The surface this nanobody covers is a largely helical patch near the N-terminus of the target, Ac120 from an unclassified Alphabaculovirus. It mixes exposed aromatic and aliphatic side chains with polar ones. Every structure here is computed, and every effect reflects how a prediction model scores the interface, so nothing has been measured.

Target: MNRSVERKEAVYLAQTFEAIGYISRAIECYTMAINFSSDANHNDIEMYKQKILDLRAKKMGESKKQQRNLNSFVLIR

Starting nanobody: QVQLVESGGGLVQAGGSLRLSCAASGFIPNPLSEGWYRQAPGKEREFVAAIILSLREAYYADSVKGRFTISRDNAKNTVYLQMNSLKPEDTAVYYCAVLAPGPGGSFSVYYYWGQGTQVTVSS

In silico complex, binder last:
Amino acid sequence: MNRSVERKEAVYLAQTFEAIGYISRAIECYTMAINFSSDANHNDIEMYKQKILDLRAKKMGESKKQQRNLNSFVLIR
Amino acid sequence: QVQLVESGGGLVQAGGSLRLSCAASGFIPNPLSEGWYRQAPGKEREFVAAIILSLREAYYADSVKGRFTISRDNAKNTVYLQMNSLKPEDTAVYYCAVLAPGPGGSFSVYYYWGQGTQVTVSS
């Protein structure tokens, strides 16, 4: 069964969510792109996986930034 | 060839409202999102609101949720930003933006930008 249309739409949605800063939604959409992929799409799947890793790292960086801000507030007491 | 023209900016008292419009001329193939960004003096341009066209859903920055509403008139090819309960920190140049696929297919995206309209909120 050809799922290439669904895969392409998921990738565009992922890129759109990434561009507007909705990182968790972007990760979900790249995951959907993987789910719509087959073994013939191996190189694309590896690219989607790398995008998810990069976005998770970016999200963890935002969480550490929020943690530092909270710690700075407490230290100012 | 493609031109995005913002209008509706101006000076308003805190707590007031403004409605921005963005009219598009020319053709943007396969647009992915239409929305608004803003840039205050000395700050980086930041996301405000967008409609993701394939989903017909609106998305907002946390700082404007509940106060701003984005909408689209398909017949006029115009995007609106209704800004209510305005605060001095909303003061910025507001840019209309359209995100579309870039050269090289489905893995790149490109922004079309308007020239911007000034919004000033006085206390």

Numbering is sequential along each chain, with no antibody scheme applied. At the outset, the binder's CDR2 and nearby framework cover target Leu13, Thr16, Phe17, Ile20 and Tyr22, while CDR1 and CDR3 meet the stretch around target Tyr12 and Gln15. Each step mutates the running best, initially this starting design.

The first step, L32P + S106D, ranks lower. In the starting design, CDR1 Leu32 rests against target Tyr12, and CDR3 Ser106 makes a backbone hydrogen bond to target Gln15. The model cannot place the variant with confidence. Proline restricts the backbone and aspartate adds a charge, so either could unsettle its loop.

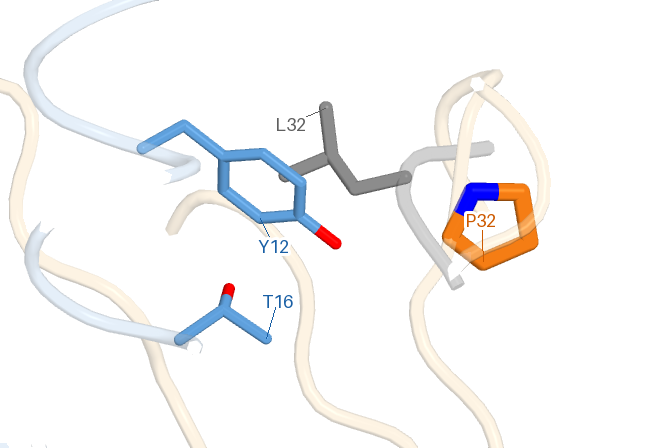
L32P near target Tyr12 and Thr16, with the old side chain in gray, the new one in orange and target residues in blue. Throughout, dashed lines are the polar contacts of just the one model drawn; the text goes by what most predictions agree on, which may be fewer bonds.

With V109Y + Y111L, predicted binding is much weaker. Both sites are in CDR3, where Val109 lies against target Gln15 and Tyr111 just grazes target Ala19. No reliable complex emerges. A tyrosine ring may not fit where the compact valine sat, though losing the ring at 111 could matter as well.

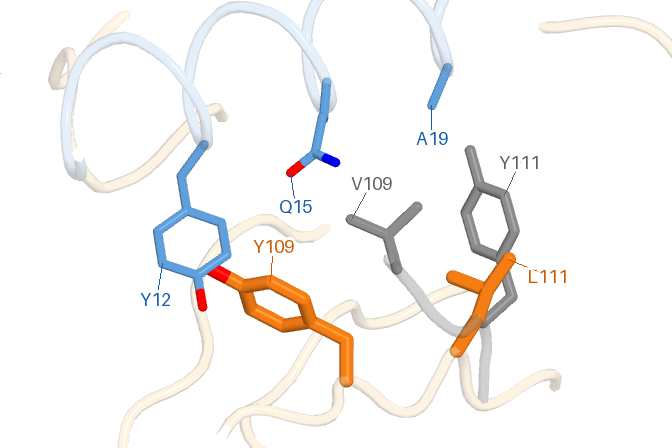
V109Y + Y111L laid onto the earlier design's pose, with target Tyr12, Gln15 and Ala19.

S54G + F107E is inferior by the score. CDR2 Ser54 has only marginal contact with target Leu13, whereas CDR3 Phe107 nestles among target Val11, Met47 and Tyr48 and hydrogen-bonds to Gln15 through its backbone. The variant's placement is uncertain. A carboxylate plausibly suits those nonpolar neighbors poorly, and glycine may also loosen CDR2.

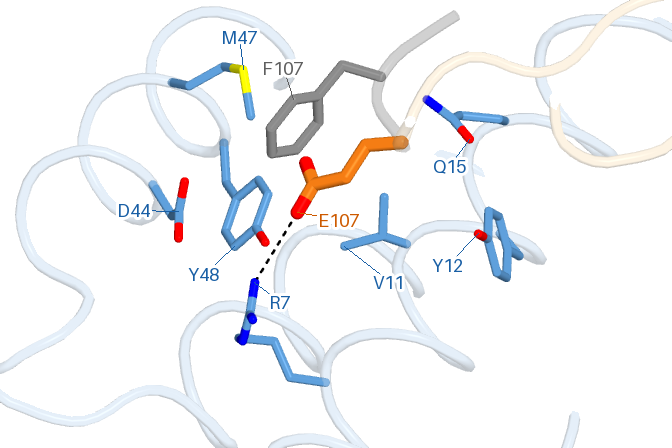
F107E with target residues including Val11, Gln15, Met47 and Tyr48.

Predicted affinity decreases with A50I + V109A. Ala50 in CDR2 sits at the edge of contact with target Ile20, so isoleucine might crowd that spot, while alanine at 109 trims the side chain that meets target Gln15. Without a dependable model of the complex, both explanations remain conjecture.

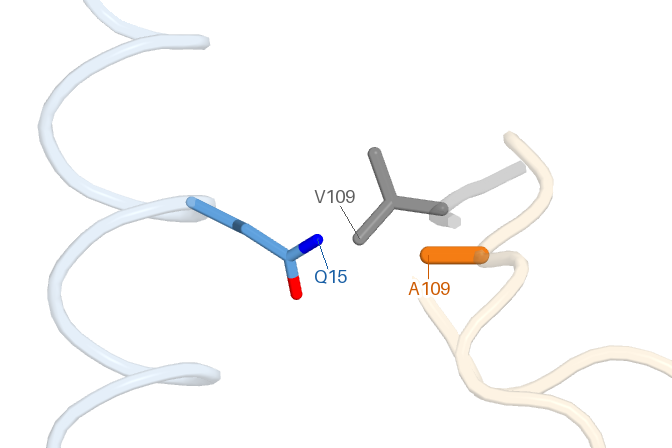
V109A laid onto the earlier design's pose, beside target Gln15.

The single mutation P101R is predicted to strengthen binding. Pro101 in CDR3 leans on target Tyr12; arginine keeps that contact and adds a salt bridge to target Glu9. Its long aliphatic stem can lie along a ring while its charged tip reaches an acid, which probably explains the gain. The binder's Phe107 also picks up contact with Tyr12. This variant becomes the running best.

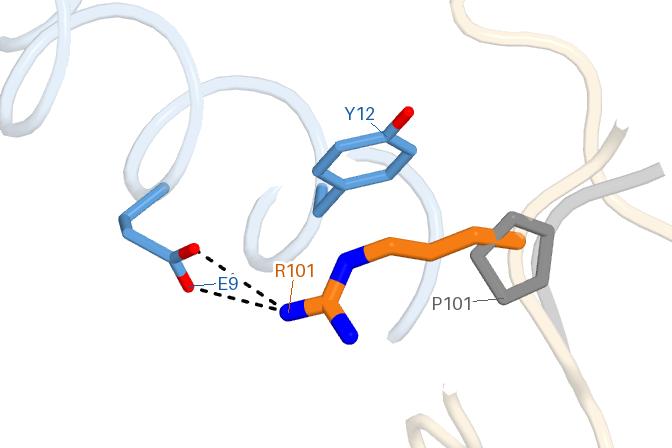
P101R with target Glu9 and Tyr12.

L32S, also made alone, ranks lower than that design. Serine still touches target Tyr12, as leucine did, and adds a backbone hydrogen bond to it and another hydrogen bond to target Thr16. Elsewhere, however, the binder's framework Tyr37 loses its hydrogen bond to the backbone of target Ala19, and Phe107 lets go of target Lys8 and Tyr12. Leucine's bulk seems to help seat the wider interface in a way the new polar bonds cannot replace.

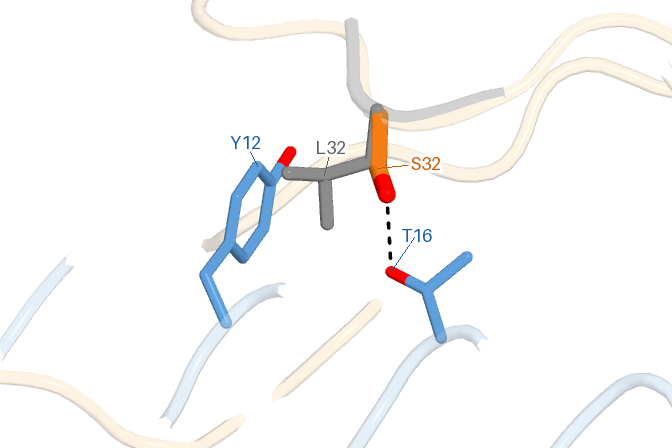
L32S with target Tyr12 and Thr16, the old binder laid onto the new pose.

For L55R + S108N, predicted affinity decreases sharply. CDR2 Leu55 covers target Leu13 and Phe17, while CDR3 Ser108 only brushes target Tyr12. The model finds no convincing arrangement for the variant. Putting a charge against two hydrophobic side chains is the likelier problem, although the asparagine cannot be excluded.

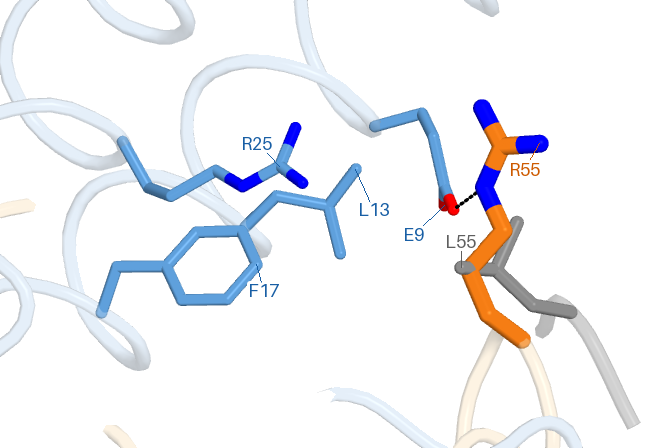
L55R with target Glu9, Leu13, Phe17 and Arg25.

Y59W + F107W ranks far lower. CDR2 Tyr59 lies against target Phe17, Ile20 and Tyr22 and hydrogen-bonds to Arg25. Binder Phe107, in the running best, meets target Lys8, Val11 and Tyr12. Both mutations preserve aromatic character, yet the docking becomes uncertain, suggesting that at least one site cannot take the larger indole.

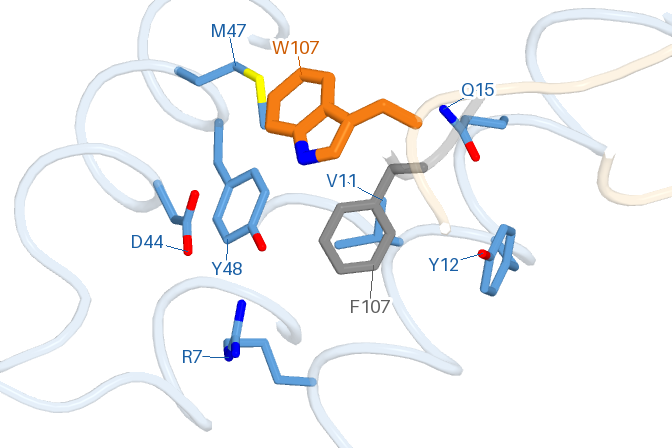
F107W laid onto the earlier design's pose, with target residues including Val11, Tyr12, Gln15 and Tyr48.

Predicted binding is also much weaker with L55P + Y59V, which has no trustworthy pose. These two CDR2 positions share the job of covering target Phe17. Both replacements are nonpolar but shorter, and proline constrains the loop, so the patch may need reach and shape as well as hydrophobicity.

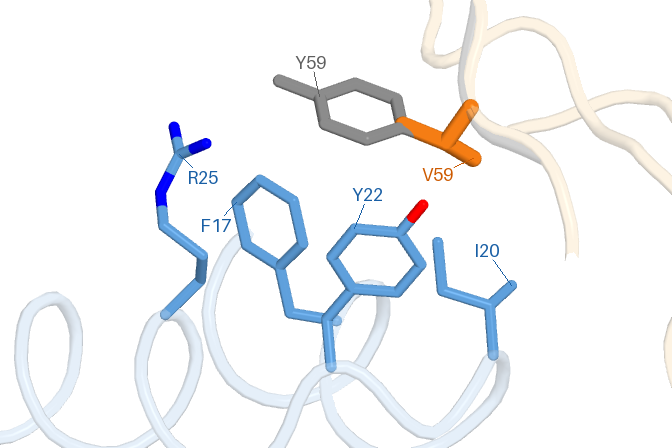
Y59V laid onto the earlier design's pose, with target Phe17, Ile20, Tyr22 and Arg25.

L99V + R101H is markedly inferior by the score. In CDR3, Leu99 contacts target Thr16 and Arg101 pairs with target Glu9. Valine has less reach than leucine, and histidine is shorter than arginine and mostly neutral. Both contacts could suffer, but the predicted complex is too uncertain to show it.

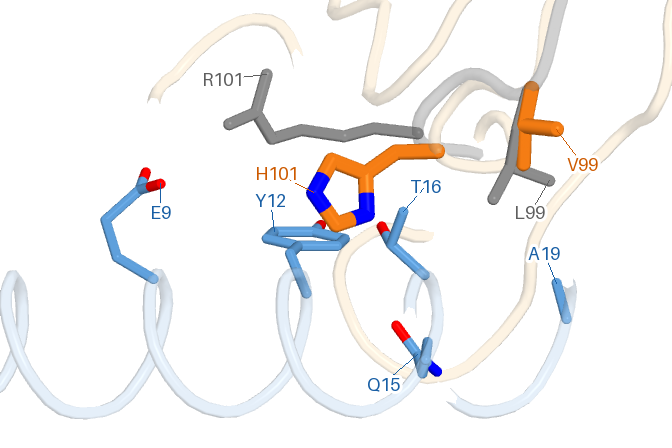
L99V + R101H laid onto the earlier design's pose, with target residues including Glu9, Tyr12 and Thr16.

The pair L32V + L55V is predicted to weaken binding. Val32 touches target Thr16 in place of Tyr12, and Val55 keeps no consistent contact where leucine covered target Leu13 and Phe17. The binder's Tyr111 also comes away from target Ala19. Valine is just one carbon smaller, but it branches nearer the backbone and apparently falls short of the surfaces the leucines reach.

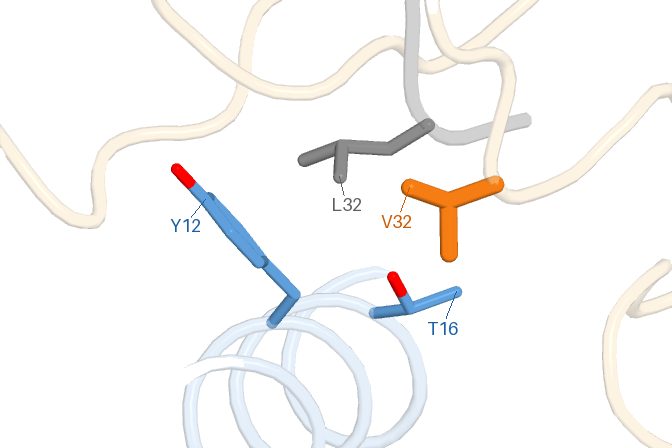
L32V with target Tyr12 and Thr16.

L55R + Y59R ranks far lower, and the model cannot settle on a binding mode. Two positive charges replace the CDR2 side chains that covered target Leu13, Phe17, Ile20 and Tyr22. Burying them would be costly, and target Arg25, previously hydrogen-bonded to binder Tyr59, could add repulsion.

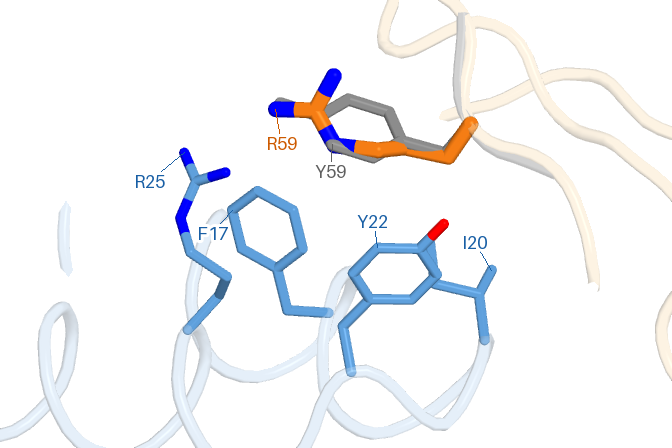
Y59R laid onto the earlier design's pose, with target Phe17, Ile20, Tyr22 and Arg25.

With Y59F + F107T, predicted affinity increases. Phe59 retains the contacts with target Phe17, Ile20 and Tyr22 while giving up the hydrogen bond to Arg25, so the hydroxyl appears dispensable. Thr107, though much smaller than phenylalanine, still meets target Lys8, Val11 and Tyr12 and keeps the backbone bond to Gln15. Binder Ser106 gains a backbone hydrogen bond to target Tyr12, while Tyr111 loses contact with target Ala19. CDR3 may settle more comfortably around the smaller residue, but neither mutation can be credited alone. Both join Arg101 in the running best.

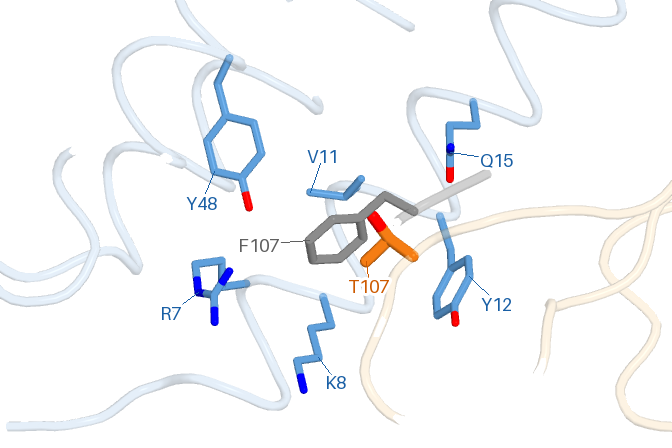
F107T with target residues including Lys8, Val11, Tyr12 and Gln15.

S33A + S108T is superior by the score. CDR1 Ala33 only skims target Thr16, as serine did, and CDR3 Thr108 adds a faint touch of target Gln15 to the marginal one with Tyr12. Binder Ile52 now also reaches target Leu13. These small differences do not clearly explain the gain. Both mutations are carried forward.

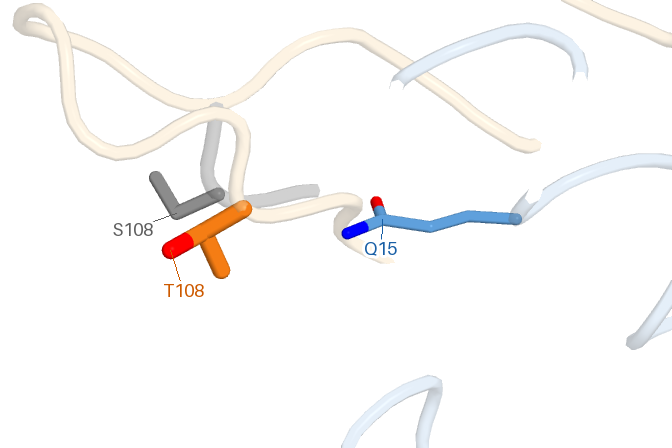
S108T beside target Gln15, the old binder laid onto the new pose.

Predicted binding is far weaker with T107F + Y111R. The restored Phe107 lies against target Met47 and Lys51, abandoning threonine's contacts with Lys8, Val11, Tyr12 and Gln15. Tyr111, which in the running best rests on target Ala19 and Phe73, gives way to an arginine that hydrogen-bonds to the Ala19 backbone. The binder shifts, and its Leu99 leaves target Thr16. Since earlier designs accommodate Phe107, the loss of the ring at 111 may be an important part of this result.

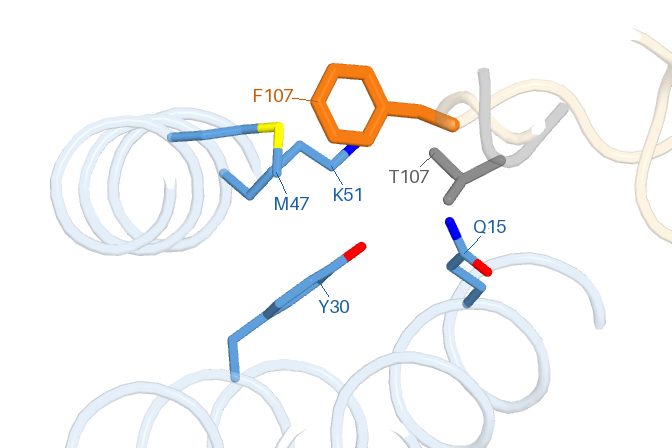
T107F with target Gln15, Tyr30, Met47 and Lys51, the old binder laid onto the new pose.

L32M + S54R ranks much lower. Met32 extends leucine's contact with target Tyr12 to Gln15 and Thr16 and adds a backbone hydrogen bond to Tyr12. Arg54, replacing a barely engaged serine, reaches target Tyr12 and forms a salt bridge with Glu9. But the pose moves: binder Arg101 loses its own bridge to Glu9, Ile52 leaves target Leu13, and Leu99 leaves target Thr16. The two arginines may be competing for one acid, with the new contacts coming at the expense of established ones.

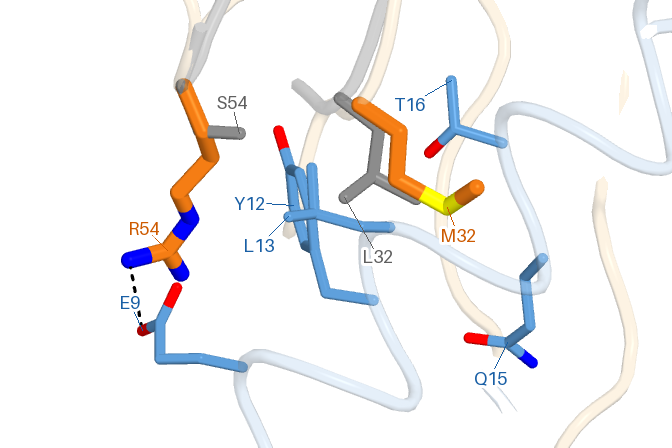
L32M + S54R with target Glu9, Tyr12, Leu13, Gln15 and Thr16, the old binder laid onto the new pose.

R101T + G102F is predicted to weaken binding greatly. Thr101 still touches target Tyr12 but cannot form the salt bridge to Glu9. Phe102 finds no stable partner, where glycine had sat just within reach of Tyr12. The binder changes position, with Ile52 losing target Leu13 and Thr107 losing target Lys8 and Val11. The missing charge fits the earlier gain from P101R, although replacing a flexible glycine could also distort CDR3.

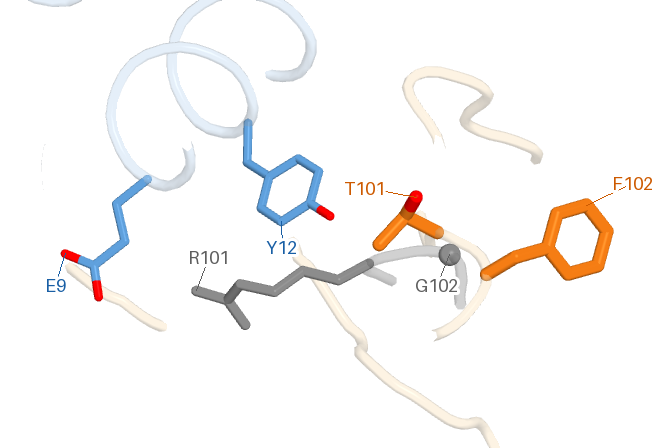
R101T + G102F with target Glu9 and Tyr12.

The best design overall therefore carries S33A + Y59F + P101R + F107T + S108T. It ranks far higher than the starting nanobody, and its interface is predicted with confidence.

Final nanobody: QVQLVESGGGLVQAGGSLRLSCAASGFIPNPLAEGWYRQAPGKEREFVAAIILSLREAFYADSVKGRFTISRDNAKNTVYLQMNSLKPEDTAVYYCAVLARGPGGSTTVYYYWGQGTQVTVSS

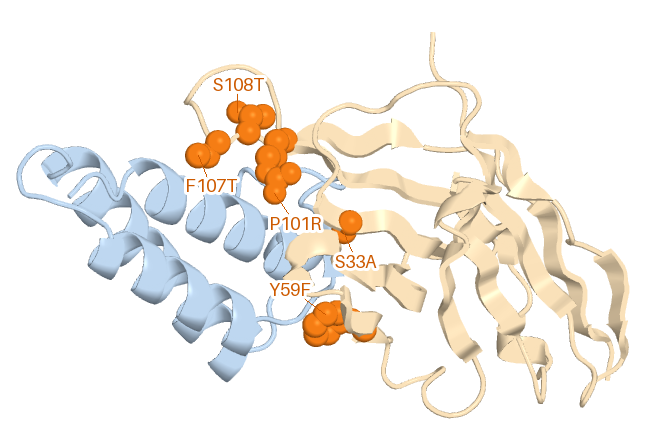
The whole final complex, with the target in pale blue, the binder in pale orange and the side chains that differ from the start as orange spheres.

The predictions favor a binder that covers target Leu13, Phe17, Ile20 and Tyr22 with well-fitted nonpolar side chains: Ile52, Leu55 and Phe59, backed by framework Phe47. Around target Tyr12 and Thr16, they favor leucines at binder positions 32 and 99 and an arginine at 101 that reaches target Glu9, the only mutation shown to help on its own. In the rest of CDR3, compact Thr107 and Val109 suit the surface around target Gln15, and aromatic Tyr111 covers Ala19 and Phe73. Hydrogen bonds from binder Tyr37 to the Ala19 backbone, and from the backbones of Tyr60 and Thr107 to target Tyr22 and Gln15, complete the interface.

The changes to avoid, mostly inferred from paired mutations, are charges or shorter side chains over the hydrophobic patch, tryptophans at 59 and 107 together, loss of the charge at 101, and a second arginine competing for target Glu9. Extra local contacts are not favored when they dislodge the rest of the binder.